The target was the plasmid maintenance system killer protein: MIRSFADKETARLSATGTSRRFPPDIVRWALSRLKYLHLATCPEDLREPFSNRLEMLSGNRAGQWSIRINDQWRLCFRFEGGDAFDVEIVDYH

The starting binder was a nanobody, numbered sequentially along its chain: EVQVVESGGGLVQPGGSLRLSCAASGFTFSTGNAQIAWYRQAPGNQHERVAIIDDYGNTGYRDSVKGRFTISRDNAKNTGYLQMNSLKSEDTAVYYCATDLRVRRGIALWTTYWGQGTQVTVSS

The predicted pose of the binder on its target:
Amino acid sequence: MIRSFADKETARLSATGTSRRFPPDIVRWALSRLKYLHLATCPEDLREPFSNRLEMLSGNRAGQWSIRINDQWRLCFRFEGGDAFDVEIVDYH
Amino acid sequence: EVQVVESGGGLVQPGGSLRLSCAASGFTFSTGNAQIAWYRQAPGNQHERVAIIDDYGNTGYRDSVKGRFTISRDNAKNTGYLQMNSLKSEDTAVYYCATDLRVRRGIALWTTYWGQGTQVTVSS
Repeated sequence: MIRSFADKETARLSATGTSRRFPPDIVRWALSRLKYLHLATCPEDLREPFSNRLEMLSGNRAGQWSIRINDQWRLCFRFEGGDAFDVEIVDYH
Repeated sequence: EVQVVESGGGLVQPGGSLRLSCAASGFTFSTGNAQIAWYRQAPGNQHERVAIIDDYGNTGYRDSVKGRFTISRDNAKNTGYLQMNSLKSEDTAVYYCATDLRVRRGIALWTTYWGQGTQVTVSS
């Protein structure tokens, strides 16, 4: 279950299903990824569907995971105790 | 009242087949974008997700069941299914149906509903 967000725009999209700040063409896909994350009970759940490209991050995001929204955008989060924290839609251009 | 109820569990020999059903009440899968997942739990183990079908019809399977299990849904019958073939003793578990429904909540637009579970036993 998602418990917290790292930014207000991701939180707004999750709570309302809409965003004026993210590109309209990713909103549908970002919502789909948020649904996967909200249902997940461990990071392994997110390996399928394979299009998620589940990845454990390093560097300044060490301790975080990501799943793919498209070629340019990812959903980043921490996962502890069956819950997701610091959920953020990130531009990976 | 919103609920989902599993059925179709039972005792089966190795190599056998079962079809689990996840019947919804208090809402309809035909209202749109509900996703359906099947989880299982054996005694002494954590829950594990075995299959998912998302809002757009994309499916995902745990590696240990891939090629043996098939998730589907029939919106006209308001029911999700898990066809389980080539069953093995390690598939013995209580199987749970989970679905997300669109609701208004503080942190997320959806909430998850879980069934009570149905026992699957593959006898050795």

All structures and binding effects described here were model predictions, and experiments might show something different.

The first trial combined I107L and W110Y in CDR3 and came out far behind in the prediction. In the starting binder, I107 lay against target R3 and F5 and made a backbone hydrogen bond to target S14, while W110 rested on target L31 and K35. The variant could not be placed reliably. Both substitutions were conservative, which suggested that exact shape mattered at one or both positions.

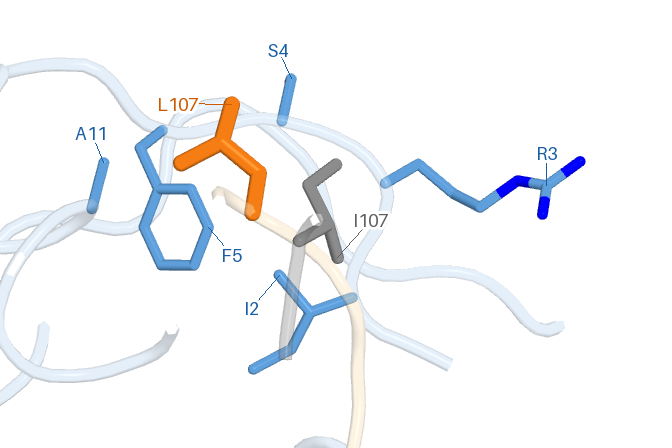
I107L laid onto the earlier pose, with the old side chain in gray, the new one in orange and target I2, R3, S4, F5 and A11 in blue. In every panel, a dashed line is a polar contact in that particular model; the text follows the consensus of the predictions, so the two can differ.

R104I and L109M, also in CDR3, were predicted to be neutral in trial 2, so the starting design remained the parent sequence. Neither residue at binder position 104 held a steady contact. Methionine at 109 lay against target G17 instead of A15 and T16, but kept the backbone hydrogen bond to target S14. That bond needs no particular side chain, which may explain the tolerance.

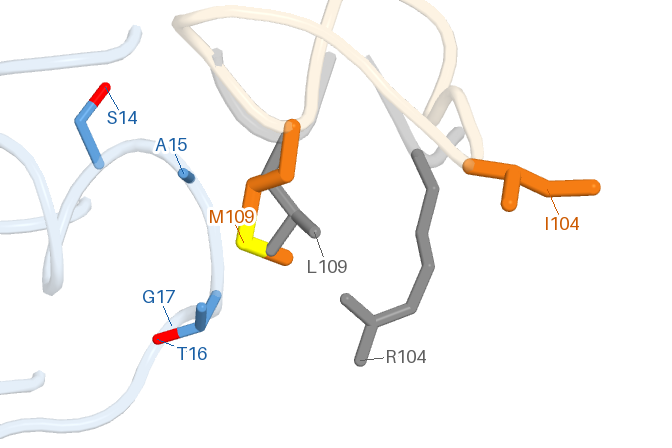
L109M and R104I, shown with target S14, A15, T16 and G17.

Trial 3 made I107T alone, and the modelled interface deteriorated. No dependable pose emerged. Threonine keeps the branching of isoleucine but is smaller and polar, so it was probably a poorer partner for the ring of target F5 and the aliphatic part of target R3.

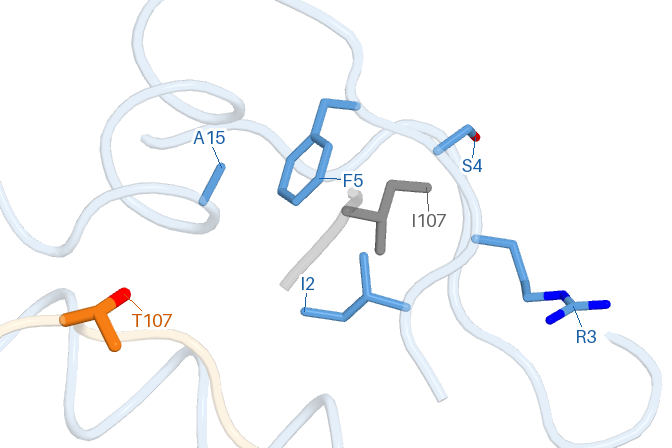
I107T laid onto the earlier pose, near target I2, R3, F5 and A15.

The CDR3 pair R105G and I107R was predicted to be strongly deleterious in trial 4. Binder R105 had no steady contact to lose, and the variant's placement was uncertain. Arginine at 107 would have brought positive charge toward target R3, and glycine may have loosened the loop, but the two effects could not be separated.

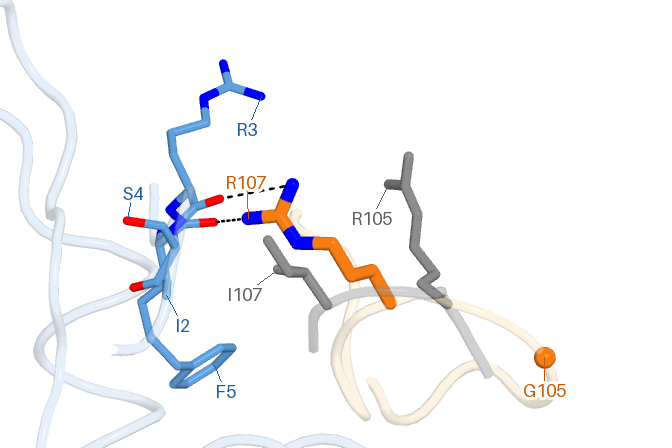
I107R and R105G, shown with target I2, R3, S4 and F5.

With Y56F in CDR2 and G106K in CDR3, trial 5 fell far behind in the prediction. Binder Y56 had leaned on target R28 and hydrogen-bonded to it, while G106 only grazed target A15. The model found no convincing arrangement for the variant. Loss of the tyrosine hydroxyl and crowding by lysine where glycine had fitted were both plausible causes.

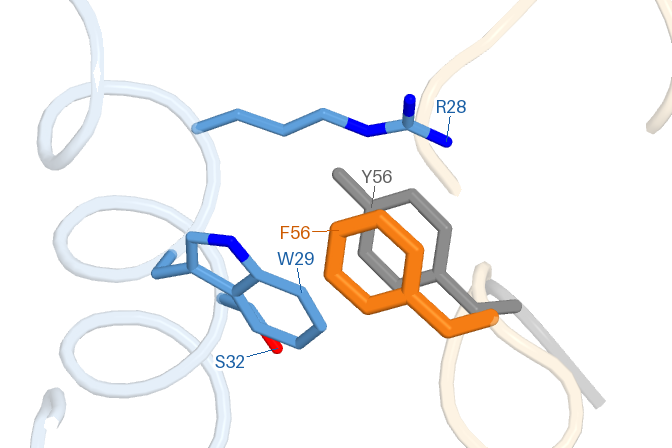
Y56F beside target R28, W29 and S32.

Trial 6 joined I52E in CDR2 with A108K in CDR3, and the modelled interface deteriorated sharply. Binder I52 had rested against target Y36, and binder A108 against target H38. Both substitutions put charge where a nonpolar side chain had made contact. Burying charge is costly, although without a reliable pose this explanation remained an inference.

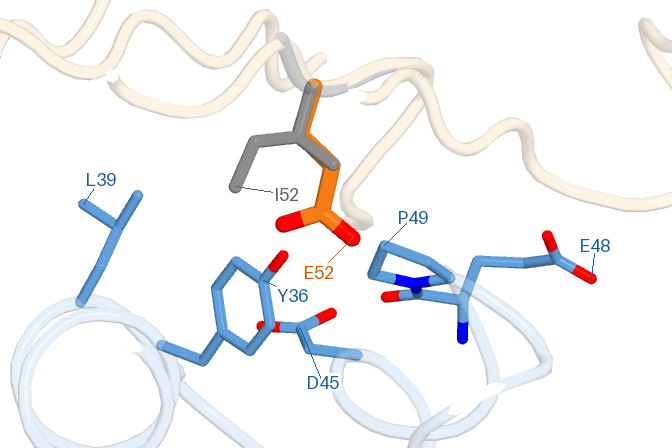
I52E laid onto the earlier pose, among target Y36, L39, D45, E48 and P49.

In trial 7, the CDR2 substitutions G60K and Y61N were predicted to be highly deleterious. Both original residues had brushed target E48, and G60 also approached target P49. Lysine might have been expected to pair with that glutamate, but the variant had no well-defined binding position. The faint original contacts did not explain so large a loss.

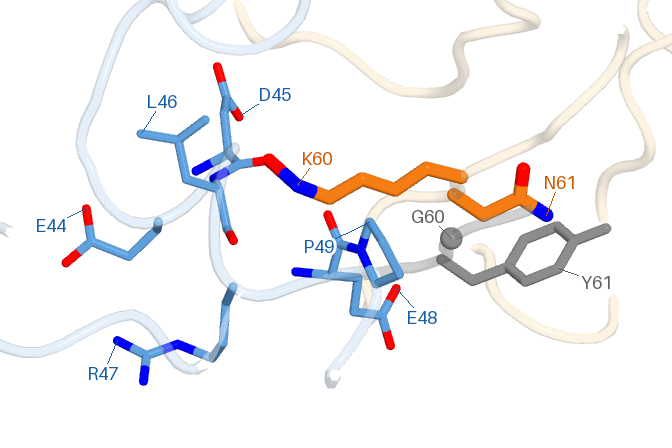
G60K and Y61N beside the target stretch from E44 to P49.

Trial 8 introduced I52M in CDR2 and A108L in CDR3, and came out far ahead in the prediction. Methionine kept the contact with target Y36, while leucine retained target H38 and also reached F5, plausibly filling space that alanine had left open. Elsewhere, binder R62 gained a salt bridge to target D45, and the backbones of binder R49 and Y61 bonded to target T41 and E48, respectively. Binder D63 no longer sat near the like charge of target E48, though hydrogen bonds from binder Y39 to target D45 and binder R49 to target E48 were lost. Neither substitution could be credited alone, and both entered the parent sequence.

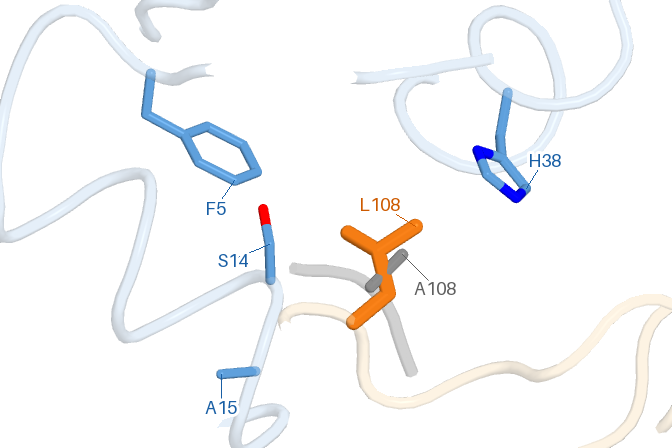
A108L among target F5, S14, A15 and H38.

W110Q in CDR3 made the modelled interface deteriorate severely in trial 9. Tryptophan had lain along target K35, whereas glutamine found no lasting contact. Its neighbours shifted too: binder L108 exchanged target F5 for L34, and binder L109 lost target T16 and its backbone bond to target S14. The large ring therefore appeared to help hold this part of the loop in place.

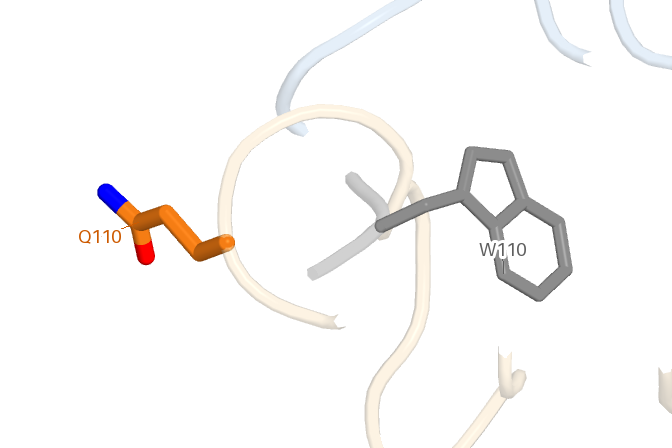
W110Q, with the old binder laid onto the new pose.

Trial 10 made W110F at the same position and came out behind in the prediction. Phenylalanine touched target L34 and H38 as well as K35, but binder L108 lost target F5 and binder D55 lost its salt bridge to target K35. The setback was smaller than with glutamine, suggesting that a smaller aromatic ring replaced only part of what tryptophan supplied.

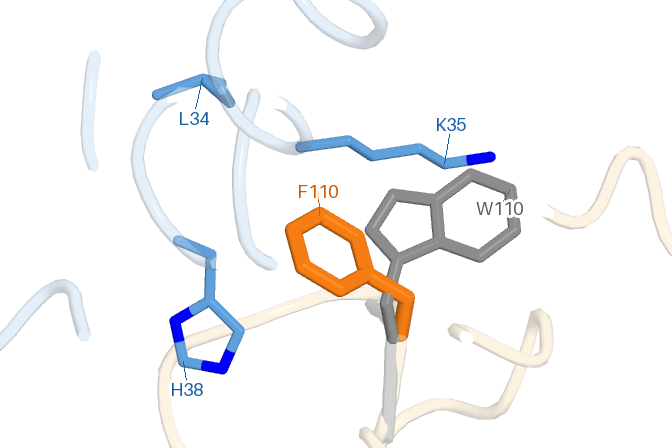
W110F against target L34, K35 and H38.

M52G and Y61F, both in CDR2, were predicted to be strongly deleterious in trial 11. Binder M52 had covered target Y36, and Y61 had bonded to target E48 through its backbone, which phenylalanine could in principle still do. Removing the side chain at 52 was thus the likelier cause, but the pose was unresolved and neither substitution was tested alone.

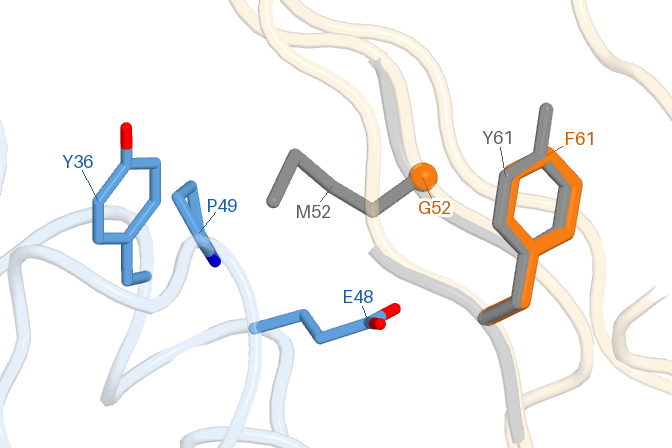
M52G and Y61F laid onto the earlier pose, near target Y36, E48 and P49.

Trial 12 paired N33F in CDR1 with I107V in CDR3 and finished far behind in the prediction. Binder position 33 went from grazing target K35 to making a backbone hydrogen bond with it. Binder I107 had lightly touched target I2, R3, F5, A11, S14 and A15, of which valine reached only A15. The shorter reach or the added bulk at 33 may have hurt, but these modest contact changes did not account for the size of the loss.

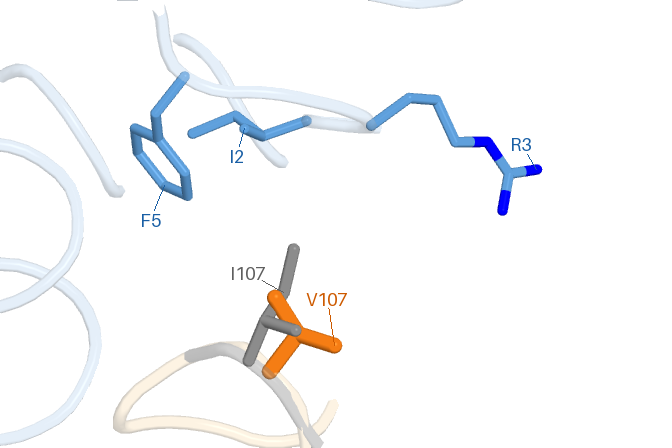
I107V near target I2, R3 and F5.

The modelled interface improved in trial 13, where Q35F in CDR1 was the only substitution. Glutamine had contacted target K35 and L39, and phenylalanine extended this to S32 and Y36 on the same helix face. The ring probably suited that partly nonpolar surface better than an amide. Binder N33 gained a backbone bond to target K35 and binder I107 settled against target I2 and R3, although binder D55 lost its salt bridge to target K35. Q35F was carried into the parent sequence.

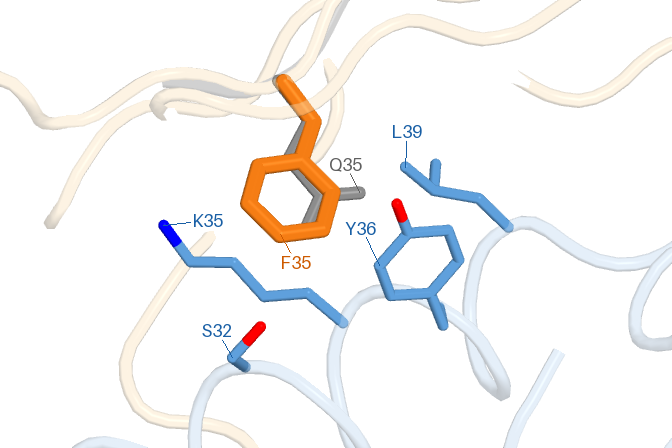
Q35F against target S32, K35, Y36 and L39.

Y56D in CDR2 came out level with the parent sequence in the prediction for trial 14 and was not kept. Tyrosine had by then been resting on target W29, whereas aspartate formed a salt bridge with target R28. An aromatic contact seemed to have been traded for a charge pair of similar worth.

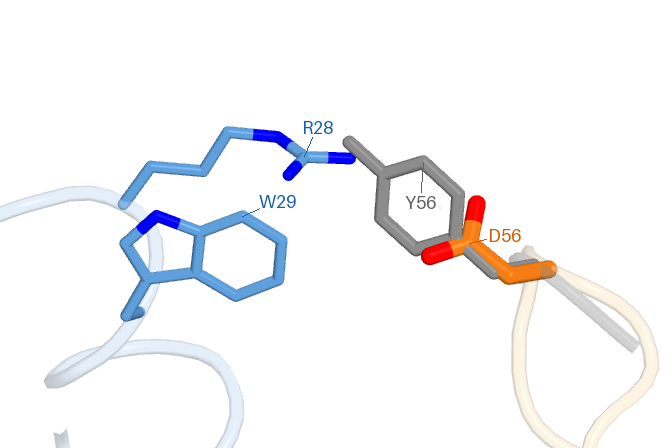
Y56D beside target R28 and W29.

Trial 15 combined Y56D with the reversion M52I and was predicted to be beneficial. Aspartate again exchanged target W29 for the salt bridge to R28, and isoleucine contacted target Y36 and L39 just as methionine had. Since Y56D alone had been neutral, the gain pointed to M52I, at least alongside D56. The contacts did not show why, though the more rigid isoleucine may have fitted more steadily. Both substitutions passed into the parent sequence.

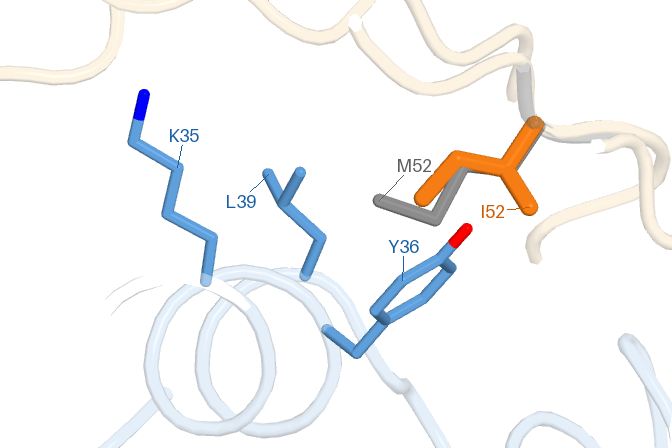
M52I near target K35, Y36 and L39.

With F35N in CDR1 and L108T in CDR3, the modelled interface deteriorated in trial 16. Asparagine kept target L39 but gave up S32, K35 and Y36, and threonine only skimmed target H38, where leucine had sat firmly. Binder I107 gained a backbone bond to target S14 and binder W110 reached target H38, apparently too little to offset the smaller, more polar side chains.

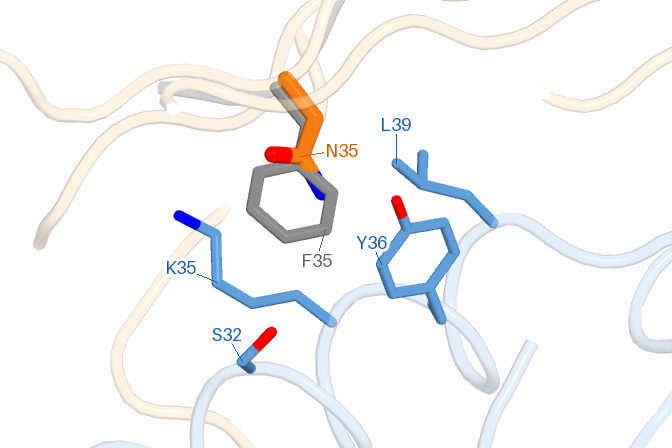
F35N beside target S32, K35, Y36 and L39.

Trial 17 made N58V and G60K in CDR2 and came out far behind in the prediction. Valine lost the light contacts of asparagine with target Y36 and P49. Lysine lay across target Y36, E48 and P49 and hydrogen-bonded to Y36. However, binder D54 lost its packing against target Y36, binder F35 lost target S32, and binder Y61 lost its backbone bond to target E48. The lysine may have made its contacts by displacing better ones.

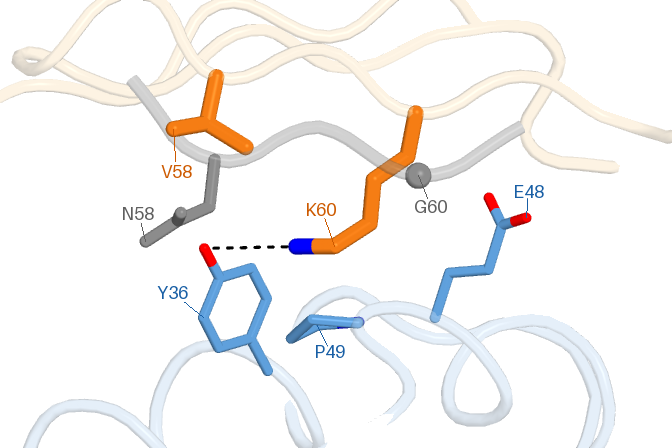
G60K and N58V, shown with target Y36, E48 and P49.

The best design overall came from trial 15. It carried Q35F, Y56D and A108L, had a confidently modelled interface and stood far ahead of the start in the prediction.

Its sequence was: EVQVVESGGGLVQPGGSLRLSCAASGFTFSTGNAFIAWYRQAPGNQHERVAIIDDDGNTGYRDSVKGRFTISRDNAKNTGYLQMNSLKSEDTAVYYCATDLRVRRGILLWTTYWGQGTQVTVSS

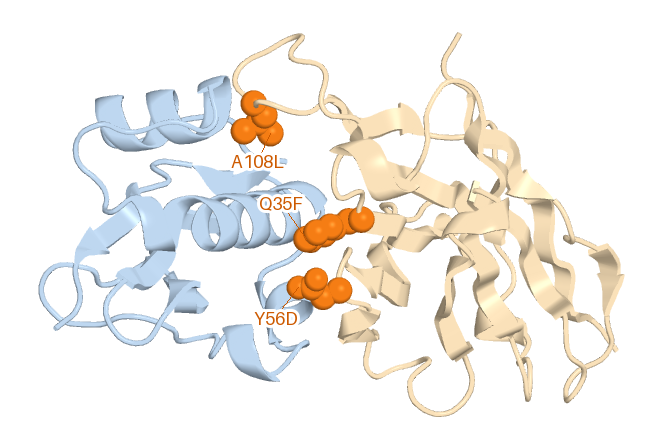
The whole final complex, with the target in pale blue, the binder in pale orange and the side chains that differ from the start as orange spheres.

Taken together, the predictions favored nonpolar coverage of the target helix around S32 to L39. This came from phenylalanine at binder position 35, isoleucine at 52 against target Y36 and L39, and tryptophan at 110 against target L34 and K35. Beside them, the preferred CDR3 had isoleucine at 107 on target I2, R3 and F5, and leucine at 108 on target H38, although A108L was never tested alone. Binder position 109 bonded to target S14 through its backbone with either leucine or methionine.

Polar contacts surrounded this core in the final model. Binder D55 and D56 paired with target R28, binder D100 with target K35, and framework R62 and K66 with target D45 and E48. Binder D54 hydrogen-bonded to target Y36, and framework Y39 and R49 bonded to the target backbone at L39 and D45. Of these positions only 56 was varied, and tyrosine and aspartate performed about equally there.

The predictions disfavored replacing binder I107 or W110, even with close relatives. Variants with smaller polar residues at 35 and 108, glycine at 52, charge at 52, 107 or 108, or lysine in place of G60 or G106 also fell behind, though that evidence came from paired substitutions. Extra contacts alone did not ensure better predicted binding, particularly when neighbouring residues lost theirs.